The target is a putative pterin-4-alpha-carbinolamine dehydratase from Pseudomonadaceae, possibly just one domain of it. The binder, an antibody Fv, sits on a site made of helices, strands and loops. All structures and binding effects here are computed and would need confirming by experiment.

Target sequence: MSDAQPSQVQAAAAEESRVSDEELTTLLEQIPDWNIRVRNGVKQLEKVYGFKDFKQALNFVNAVGGMAEKANHHPALLLEWGQVTVTWWSHEIKGLHPRDFQLASRTDELSK

Starting antibody: VH: QVQLLESGAELARPGASVKLSCKASGYGAANYDIQWVRQRPGQGLEWIGAILPVVKHARYSQKFKGKATLTADTSSSTASMQLSSLASEDSAVYYCAREHRNILYWGQGTSVTVSS VL: DIQMTQSPSSLSASLGGKVTITCKANQDVKNLVAWYQHKPGKGPRLLIYYANRLESGISSRFSGSGSGRDYSFSISNLEPEDAATYYCLQGNKLPWTFGGGTKLEIK

Predicted complex (target, then binder):
Amino acid sequence: MSDAQPSQVQAAAAEESRVSDEELTTLLEQIPDWNIRVRNGVKQLEKVYGFKDFKQALNFVNAVGGMAEKANHHPALLLEWGQVTVTWWSHEIKGLHPRDFQLASRTDELSK
Amino acid sequence: QVQLLESGAELARPGASVKLSCKASGYGAANYDIQWVRQRPGQGLEWIGAILPVVKHARYSQKFKGKATLTADTSSSTASMQLSSLASEDSAVYYCAREHRNILYWGQGTSVTVSS
Amino acid sequence: DIQMTQSPSSLSASLGGKVTITCKANQDVKNLVAWYQHKPGKGPRLLIYYANRLESGISSRFSGSGSGRDYSFSISNLEPEDAATYYCLQGNKLPWTFGGGTKLEIK
């Protein structure tokens, strides 16, 4: 441990922290309308939310942003007229952690 | 732009299995779900399921669990659907489609005919 | 499962006319509704997505509207090539579900 390069220690810890492929299937069943996207080798949870206009989409972005700030864990948010794309992942482990699924589920609750 | 190349028509006997393939080409094809839809003669469209090839995660309509099995080969960008225990009601045109942001872009369809 | 009730199941209309087709969902589908044209021997063609967005390369004679549970699709200035079956699709909640289809004849 103490003799390993810092990057090797971080990579090993990150791999241990990421959900396994087996866990991924089970966790996705809890948020079935979310998709996995892979960008630059990083798995991410992503969902498109539809709204009737820009104002409703903006209100949703602000609600998700507020929740994220309180949780100290932040998504990517893409706001368009009538649509918001929400992307959750854990940057520090370059992948998905169980918390990303919990926040995805809370994001769904905010859309109700 | 993603193009879909579907396998050819199938003729099968009751009780057999067939495997349909759908090869996606173009930028980013492996990062999107491939979805499957069928249309029986004179009927509407039915969603079967979806698979994300890069992680091989499959999702199914309840009606098609046990009937359809979705697989993917990321090295060839090919998604496949196996239909098992074929019966006459499985005769249909089967479509694959690329999903992008909850929108489907369709192939031309593959005919499956089950007859004794 | 979300049920999409599409009306009418068939209709006939004259060249140059206008038709309107509706889809009603049994719960809010958040404007994630698409409309497809389907001709025999071909795959369905996307016309409208997100309830009211016209797909690139599709004539502005096609339009969509609606929100919540109620969605409409219209074709103006009907042309012979518009004879087809039209489907709505909700893409909000799995399994994704289609309306029953509307067969349009041009007389």
């Amino acid at each position: 441990m103490s003799d390993a390069q810092p990057s090797q220690v971080q990579a090993a810890a990150a791999e241990e922290s990421r959900v396994s492929d087996e866990e991924l299937t089970t966790l996705l069943e809890q948020i079935p309308d979310w998709n996995i996207r892979v960008r630059n080798g990083v798995k991410q949870l992503e969902k498109v939310y539809g709204f009737k206009d820009f104002k409703q989409a903006l209100n949703f972005v602000n609600a998700v942003g507020g929740m994220a700030e309180k949780a100290n864990h932040h998504p990517a948010l893409l706001l368009e007229w009538g649509q918001v794309t929400v992307t959750w992942w854990s940057h520090e482990i370059k992948g998905l952690h169980p918390r990303d699924f919990q926040l995805a589920s809370r994001t769904d609750e905010l859309s109700k | 732009q993603v193009q879909l190349l579907e396998s050819g028509a199938e003729l099968a006997r009751p009780g057999a299995s067939v495997k349909l393939s759908c090869k996606a080409s173009g930028y980013g094809a492996a990062n999107y779900d491939i979805q499957w839809v069928r249309q029986r003669p004179g009927q509407g469209l039915e969603w079967i399921g979806a698979i994300l090839p890069v992680v091989k995660h499959a999702r199914y309509s309840q009606k098609f669990k046990g009937k359809a099995t979705l697989t993917a080969d990321t090295s060839s960008s090919t998604a496949s659907m196996q239909l098992s225990s074929l019966a006459s009601e499985d005769s249909a045109v089967y479509y694959c489609a690329r999903e992008h942001r909850n929108i489907l872009y369709w192939g031309q369809g593959t005919s499956v005919t089950v007859s004794s | 499962d979300i049920q999409m009730t599409q009306s009418p199941s068939s209709l006939s209309a004259s060249l140059g006319g206008k038709v309107t087709i509706t889809c009603k969902a049994n719960q809010d589908v958040k404007n994630l509704v698409a409309w497809y044209q389907h001709k025999p021997g071909k795959g369905p063609r996307l016309l409208i997505y997100y309830a009211n967005r016209l797909e690139s390369g599709i004539s502005s004679r096609f339009s969509g509207s609606g929100s919540g549970r109620d969605y409409s699709f219209s074709i103006s200035n009907l042309e012979p090539e518009d004879a087809a079956t039209y489907y709505c699709l909700q893409g909000n909640k799995l399994p994704w579900t289609f309306g029953g289809g509307t067969k349009l004849e041009i007389k």

Numbering runs sequentially along each chain, rather than following an antibody scheme. Each candidate is made from the running best, initially the starting antibody, and compared with it.

## Candidate 1: position 55

Is predicted binding preserved with heavy-chain V55W? No, it is reduced. In CDR-H2, valine rests against the target's Lys43. Tryptophan keeps that contact, reaches Leu24, Leu28 and Ile36, and hydrogen-bonds to Asp21. The extra contacts do not explain the decline, though the large ring may fit awkwardly between helix and strands. Valine stays.

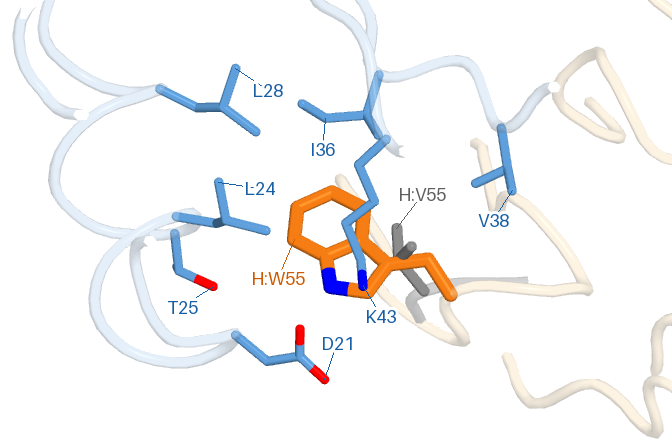
Heavy-chain V55W near target Asp21, Leu24, Leu28, Ile36 and Lys43, with the old side chain gray, the new one orange and target residues blue. Only one of the repeated predictions is pictured each time, with dashes for its possible hydrogen bonds; the text follows the consensus of the predictions, so the two can differ.

## Candidate 2: position 31

Is the light-chain N31Q variant expected to bind worse? No, better. The CDR-L1 asparagine only grazes the target's Phe51 and Lys52. Glutamine hydrogen-bonds to the Phe51 backbone and lies against Lys52, although light-chain Leu32 loses its packing on target Gly50. One extra methylene apparently brings the amide within reach of this loop. The candidate becomes the running best.

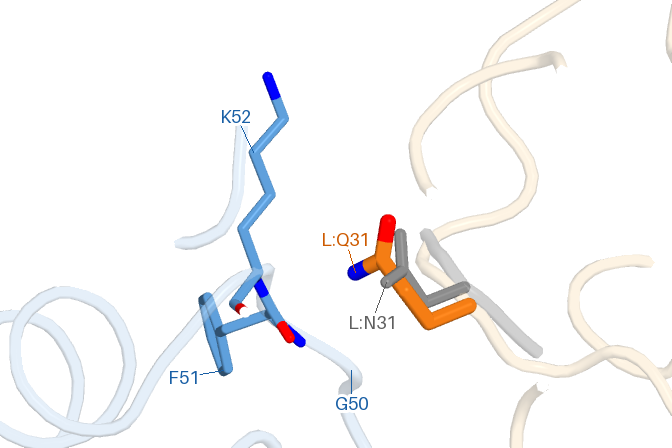
Light-chain N31Q beside target Gly50, Phe51 and Lys52.

## Candidate 3: positions 50 and 93

Does light-chain Y50W+K93F strengthen the predicted hold on the target? No, binding gets weaker. Tryptophan at CDR-L2 position 50 leans on target Gln83 just as tyrosine does. In CDR-L3, lysine sits against target Asp33, whereas phenylalanine hardly reaches it and offers no complementary charge. Heavy-chain Arg59 also loses its hydrogen bond to target Asn35. Either edit could be responsible, and both are dropped.

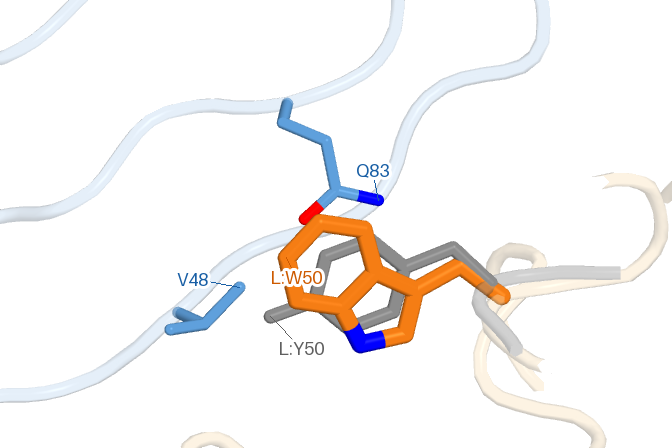
Light-chain Y50W with target Val48 and Gln83.

## Candidate 4: position 55

Does modelled binding survive heavy-chain V55L? No, it is greatly reduced. Valine here touches the target's Leu24 and Lys43, and leucine trades Lys43 for Ile36. Heavy-chain His57 comes away from target Leu28, while heavy-chain Arg101 loses its salt bridge to target Glu80 and nears the like-charged Arg39. With tryptophan also unfavorable, this spot seems to suit a compact side chain. Valine is retained.

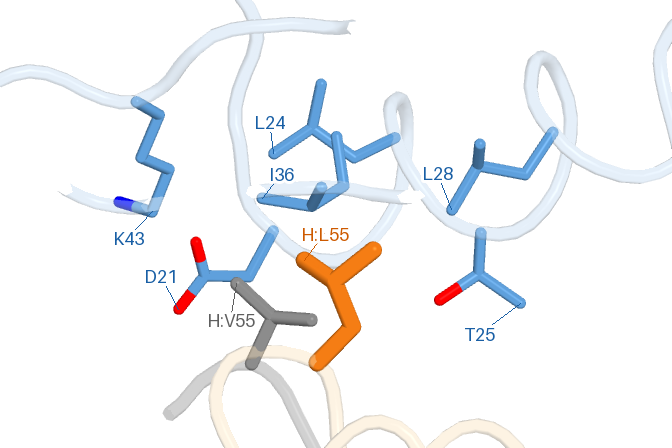
Heavy-chain V55L among target Leu24, Leu28, Ile36 and Lys43.

## Candidate 5: positions 59 and 93

Is heavy-chain R59K + light-chain K93Q predicted to bind worse? No, about equally. In CDR-H2, lysine reproduces arginine's hydrogen bonds to target Asn35 and the Pro32 backbone, as another long, positive donor can. Glutamine at light-chain 93 has only a faint contact with target Asp33, and light-chain Gln31 swaps its hydrogen bond to target Phe51 for packing. The pair is tolerated but not adopted.

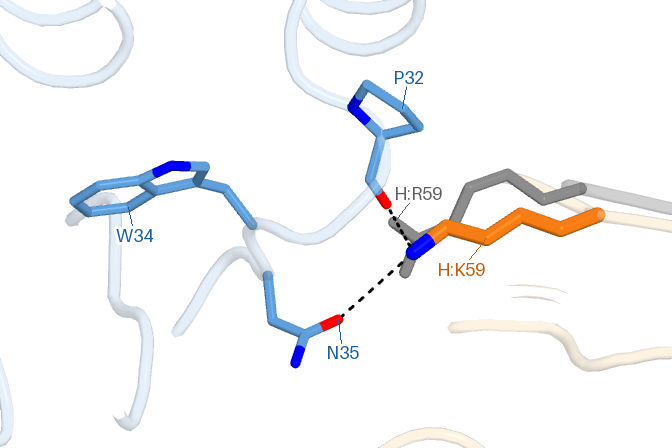
Heavy-chain R59K next to target Pro32, Trp34 and Asn35.

## Candidate 6: position 102

Does heavy-chain N102G tighten the computed grip on the target? No, it becomes much weaker. This CDR-H3 asparagine just brushes target Asn35 and Val48, and glycine makes no lasting contact. Heavy-chain Asn31 also loses its hydrogen bond to the target's Val38 backbone. These small changes hardly account for the drop, so glycine's flexibility may be unsettling the loop. Asparagine stays.

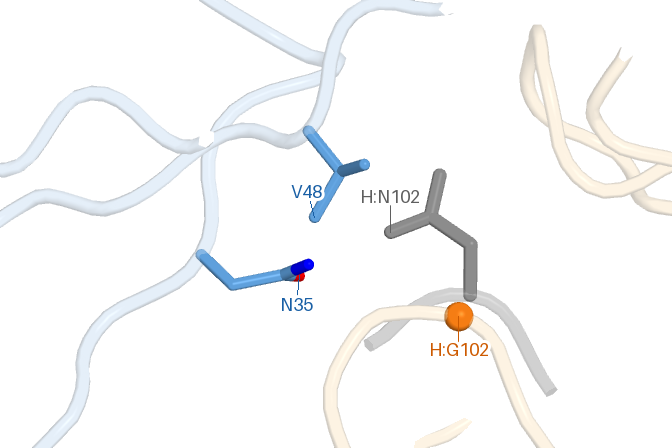
Heavy-chain N102G with target Asn35 and Val48.

## Candidate 7: position 57

Is binding predicted to be preserved in the heavy-chain H57E variant? No, it falls sharply. The CDR-H2 histidine lies against Thr25 and Leu28 on a target helix. With glutamate, the antibody cannot be placed on the target with confidence. A plausible reason is that a packing ring gives way to a negative charge close to the target's Glu29. The edit is discarded.

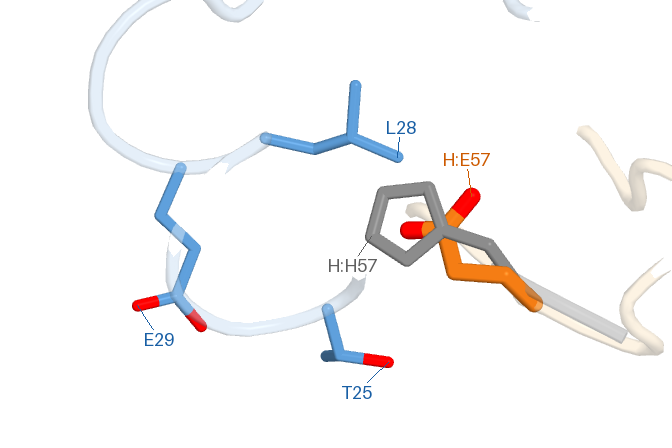
Heavy-chain H57E by target Thr25, Leu28 and Glu29.

## Candidate 8: position 31

Is the light-chain Q31R variant going to bind worse in the model? Yes, worse. Arginine keeps glutamine's hydrogen bond to the target's Phe51 backbone and its Lys52 contact, and adds packing on Phe51 and Trp81. Light-chain Arg53 gains a salt bridge to target Glu80, but heavy-chain Asn31 loses its bond to target Val38. Placing a positive charge beside Lys52 may outweigh the gains. Glutamine remains.

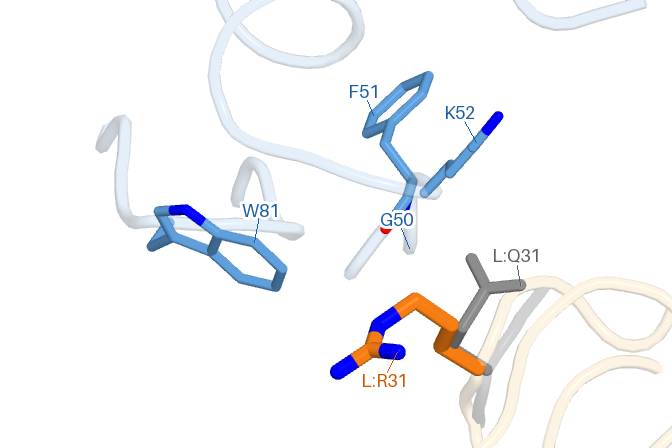
Light-chain Q31R with target Phe51, Lys52 and Trp81.

## Candidate 9: position 33

Does heavy-chain D33Q strengthen predicted binding? Yes, it does. The CDR-H1 aspartate scarcely meets target Asn35 and Arg37, while glutamine hydrogen-bonds to Asn35. Its longer, neutral amide can both donate and accept, which probably suits an asparagine partner. Nearby, heavy-chain Arg59 gives up its own bond to Asn35, and heavy-chain Val54 replaces Leu52 against target Ile36. This is the new running best.

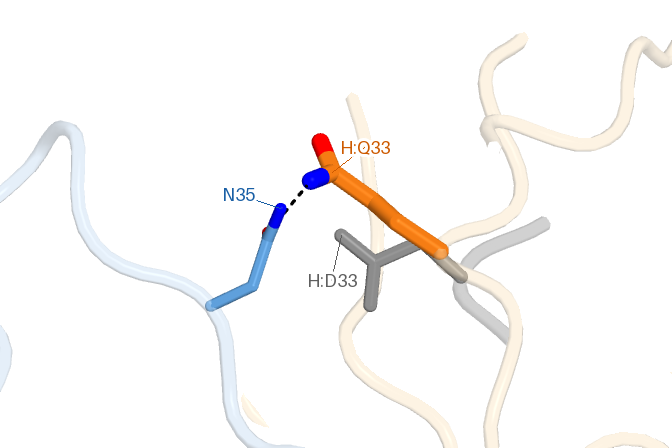
Heavy-chain D33Q facing target Asn35.

## Candidate 10: position 51

Is computed binding maintained with light-chain A51S? Yes, it is essentially preserved. Neither alanine nor serine at this CDR-L2 position keeps in contact with the target, so the added hydroxyl has no partner there. Heavy-chain Val54 slips off target Ile36 at no evident cost. The running best is unchanged.

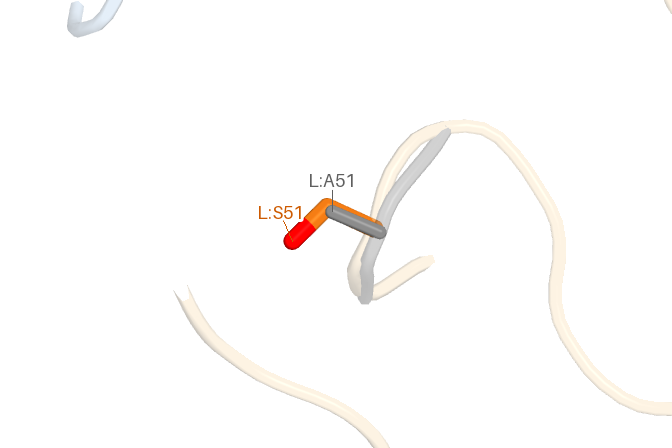
Light-chain A51S, with no target residue close enough to draw.

## Candidate 11: position 99

Should the heavy-chain E99I variant be expected to bind worse? Yes, it should. This CDR-H3 glutamate hydrogen-bonds to target Asn35 in the running best and pairs with Arg37 in the starting design. Isoleucine can do neither and merely skims Asn35. Heavy-chain Val54 and Val55 also leave target Ile36. This polar stretch of strand seems to favor a polar partner, and glutamate is kept.

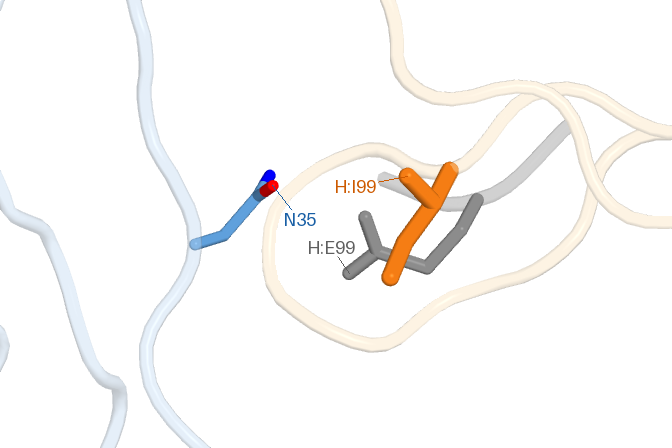
Heavy-chain E99I near target Asn35.

## Candidate 12: position 101

Does heavy-chain R101I firm up the modelled hold on the target? No, it weakens drastically. From CDR-H3, arginine lies across the target's Val48, forms a salt bridge with Glu80 and hydrogen-bonds to Gln83 and Thr85. The isoleucine variant yields no reliable bound arrangement. A short hydrocarbon lacks the reach, charge and donors that likely anchor the loop to these strands. Arginine stays.

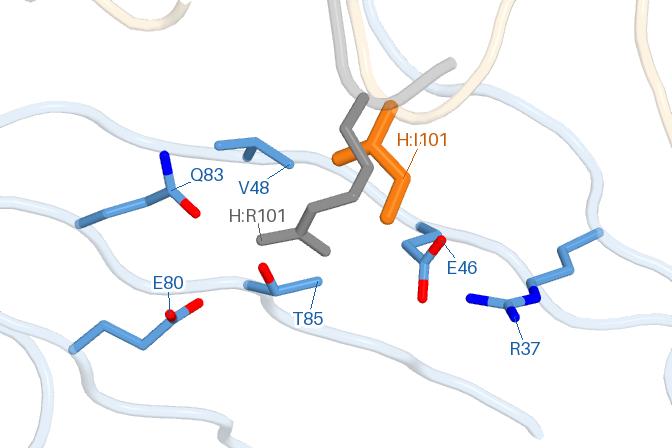
Heavy-chain R101I among target Val48, Glu80, Gln83 and Thr85.

## Candidate 13: position 33

Is predicted binding retained with heavy-chain Q33F? No, it is much reduced. Phenylalanine presses against target Asn35 but cannot replace glutamine's hydrogen bond. Heavy-chain Asn31 loses its bond to target Val38, and heavy-chain Val54 and Val55 yield target Ile36 to heavy-chain Leu52. The ring probably displaces its neighbors while leaving Asn35 short of a polar partner. Glutamine is kept.

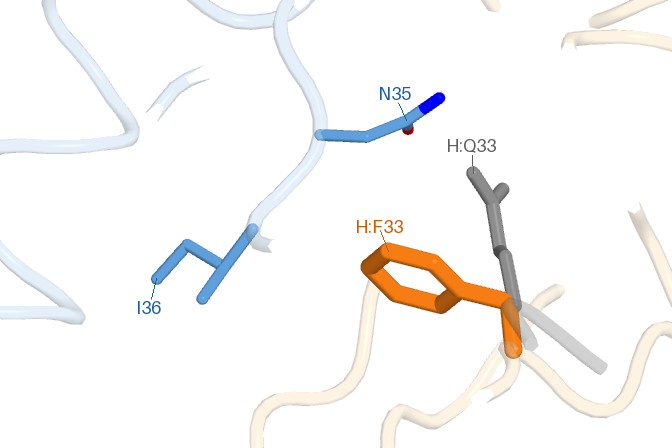
Heavy-chain Q33F beside target Asn35 and Ile36.

## Candidate 14: position 31

Is the heavy-chain N31S variant predicted to bind worse? No, about the same. The CDR-H1 asparagine touches target Val38 and hydrogen-bonds to its backbone. Serine keeps the packing without the bond, which suggests that the bond is dispensable when a small, neutral residue holds the spot. With nothing gained, asparagine stays.

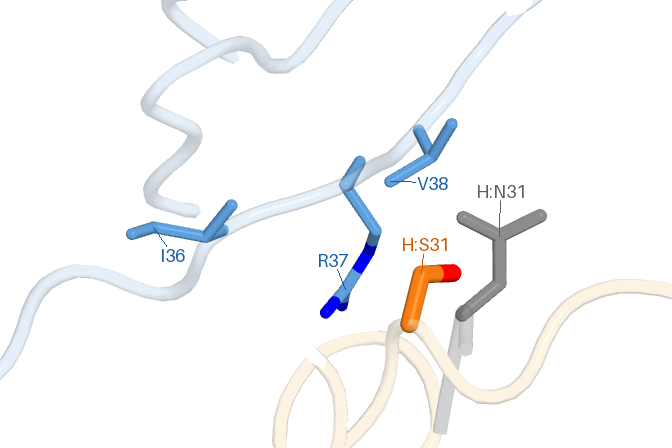
Heavy-chain N31S along target Ile36, Arg37 and Val38.

## Candidate 15: positions 50 and 94

Does light-chain Y50Q+L94E improve the computed hold on the target? No, binding gets far weaker. Glutamine keeps tyrosine's contact with target Gln83 and adds hydrogen bonds to it and the Gly82 backbone. In CDR-L3, glutamate preserves leucine's backbone bond to target Asp33, but brings one acid close to another. That repulsion or the missing aromatic ring could be the cause, and the pair cannot tell them apart. Neither edit is kept.

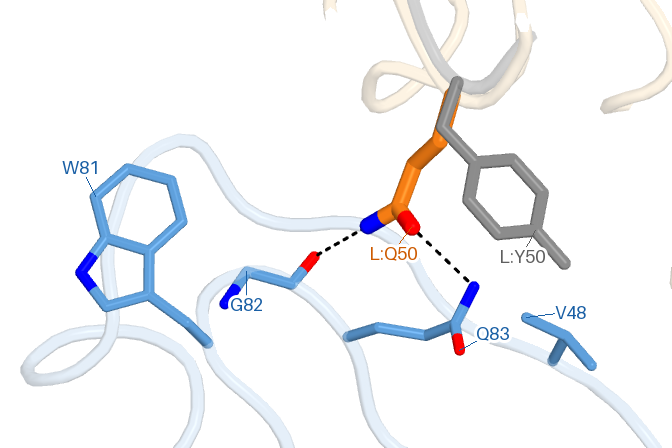
Light-chain Y50Q with target Gly82 and Gln83.

## Candidate 16: positions 28 and 59

Is modelled binding preserved with heavy-chain G28D+R59F? Preserved and improved. Position 28 in CDR-H1 has no stable target contact as glycine or aspartate. At 59, arginine touches target Pro32 and bonds to its backbone, whereas phenylalanine spreads over Leu28, Glu29 and Pro32. Heavy-chain Tyr32 also settles against target Arg37. A ring covering leucine and proline is an attractive explanation, but neither edit is tested alone. Both enter the running best.

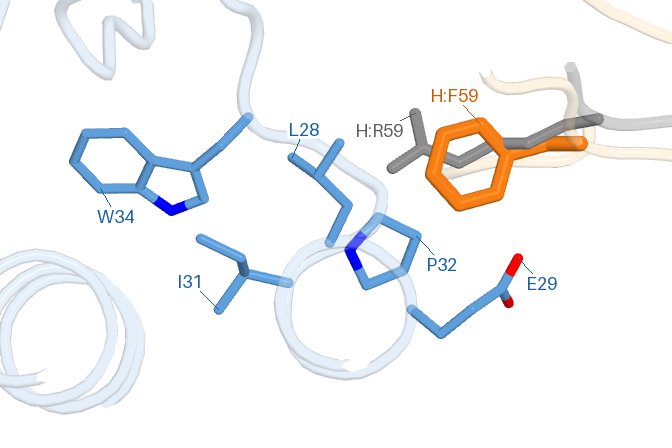
Heavy-chain R59F against target Leu28, Glu29 and Pro32.

## Candidate 17: positions 99 and 32

Is heavy-chain E99W + light-chain L32Y expected to bind worse? Yes, worse. Tryptophan abandons glutamate's salt bridge with target Arg37 for contacts with Asp33 and Asn35. In CDR-L1, tyrosine packs against and hydrogen-bonds to target Gly50, which leucine only grazes. Heavy-chain Gln33 gains hydrogen bonds, but heavy-chain Asn31 and Tyr32 lose contacts along target Arg37 and Val38. Losing the acid may be the cost, as with E99I, although the effects are not separated. Both edits are dropped.

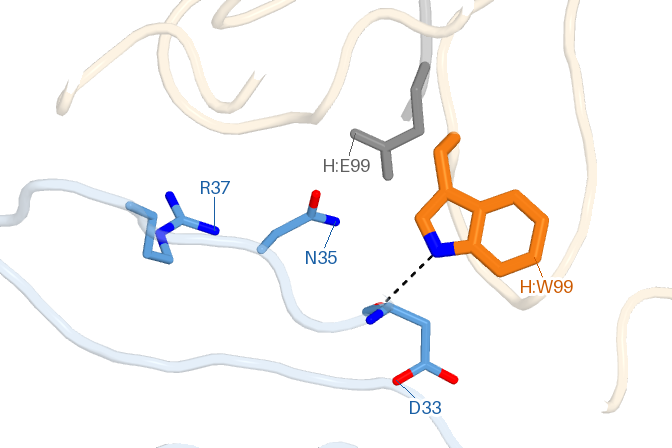
Heavy-chain E99W near target Asp33, Asn35 and Arg37.

## Candidate 18: position 31

Does heavy-chain N31D strengthen the predicted hold on the target? No, binding weakens. Aspartate keeps the backbone hydrogen bond to target Arg37, but loses asparagine's packing on Arg37 and Val38 and its bond to the Val38 backbone. Since serine is tolerated earlier without that bond, the lost packing or the new charge is the likelier cause. Asparagine remains.

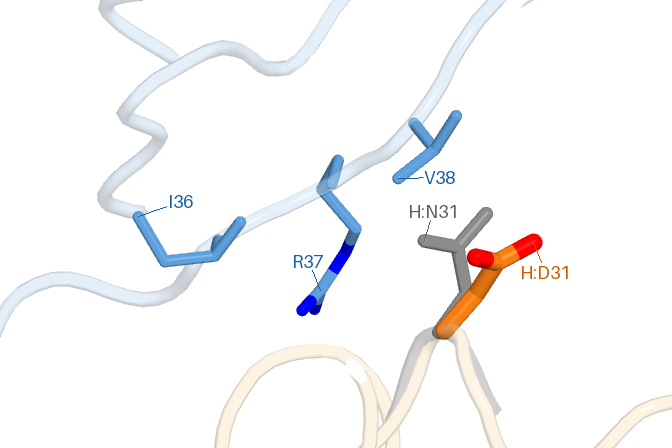
Heavy-chain N31D alongside target Ile36, Arg37 and Val38.

## The resulting design

Candidate 16 is the overall best, carrying light-chain N31Q and heavy-chain G28D+D33Q+R59F. It is predicted to bind far better than the starting antibody, with a confidently modelled interface.

Final sequence: VH: QVQLLESGAELARPGASVKLSCKASGYDAANYQIQWVRQRPGQGLEWIGAILPVVKHAFYSQKFKGKATLTADTSSSTASMQLSSLASEDSAVYYCAREHRNILYWGQGTSVTVSS VL: DIQMTQSPSSLSASLGGKVTITCKANQDVKQLVAWYQHKPGKGPRLLIYYANRLESGISSRFSGSGSGRDYSFSISNLEPEDAATYYCLQGNKLPWTFGGGTKLEIK

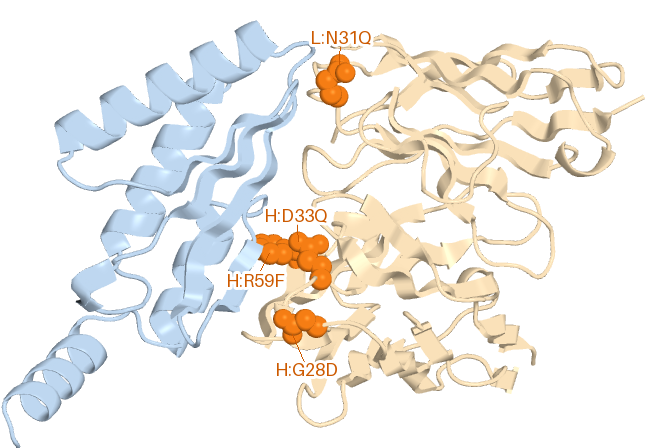
The whole final complex, with the target pale blue, the binder pale orange and side chains that differ from the start as orange spheres.

## What this target wants

Along the target's helix and neighboring residues, the predictions favor close packing from CDR-H2: compact heavy-chain Val55 against Leu24, Ile36 and Lys43, and heavy-chain His57 against Thr25, Leu28 and Glu29. Heavy-chain Phe59 covers Leu28 through Pro32, though its benefit is seen only together with G28D.

On the strands, they favor polar partners: heavy-chain Gln33 for target Asn35, heavy-chain Glu99 for target Arg37, and neutral asparagine or serine at heavy-chain 31 for target Val38. Heavy-chain Arg101 appears central, reaching target Val48, Gln83 and Thr85, and heavy-chain Asn102 is worth keeping despite its slight contact. The target's Phe51–Lys52 loop is best met by a long, neutral amide at light-chain 31.

In the heavy chain, the predictions argue against larger side chains at 55, acids at 31 or 57, hydrophobic replacements at 33, 99 or 101, and glycine at 102. In the light chain, they disfavor arginine at 31 and the paired replacements of Tyr50 with Lys93 or Leu94. Several candidates add contacts yet fare worse, so a side chain's size and charge appear to matter more than how much of the target it touches.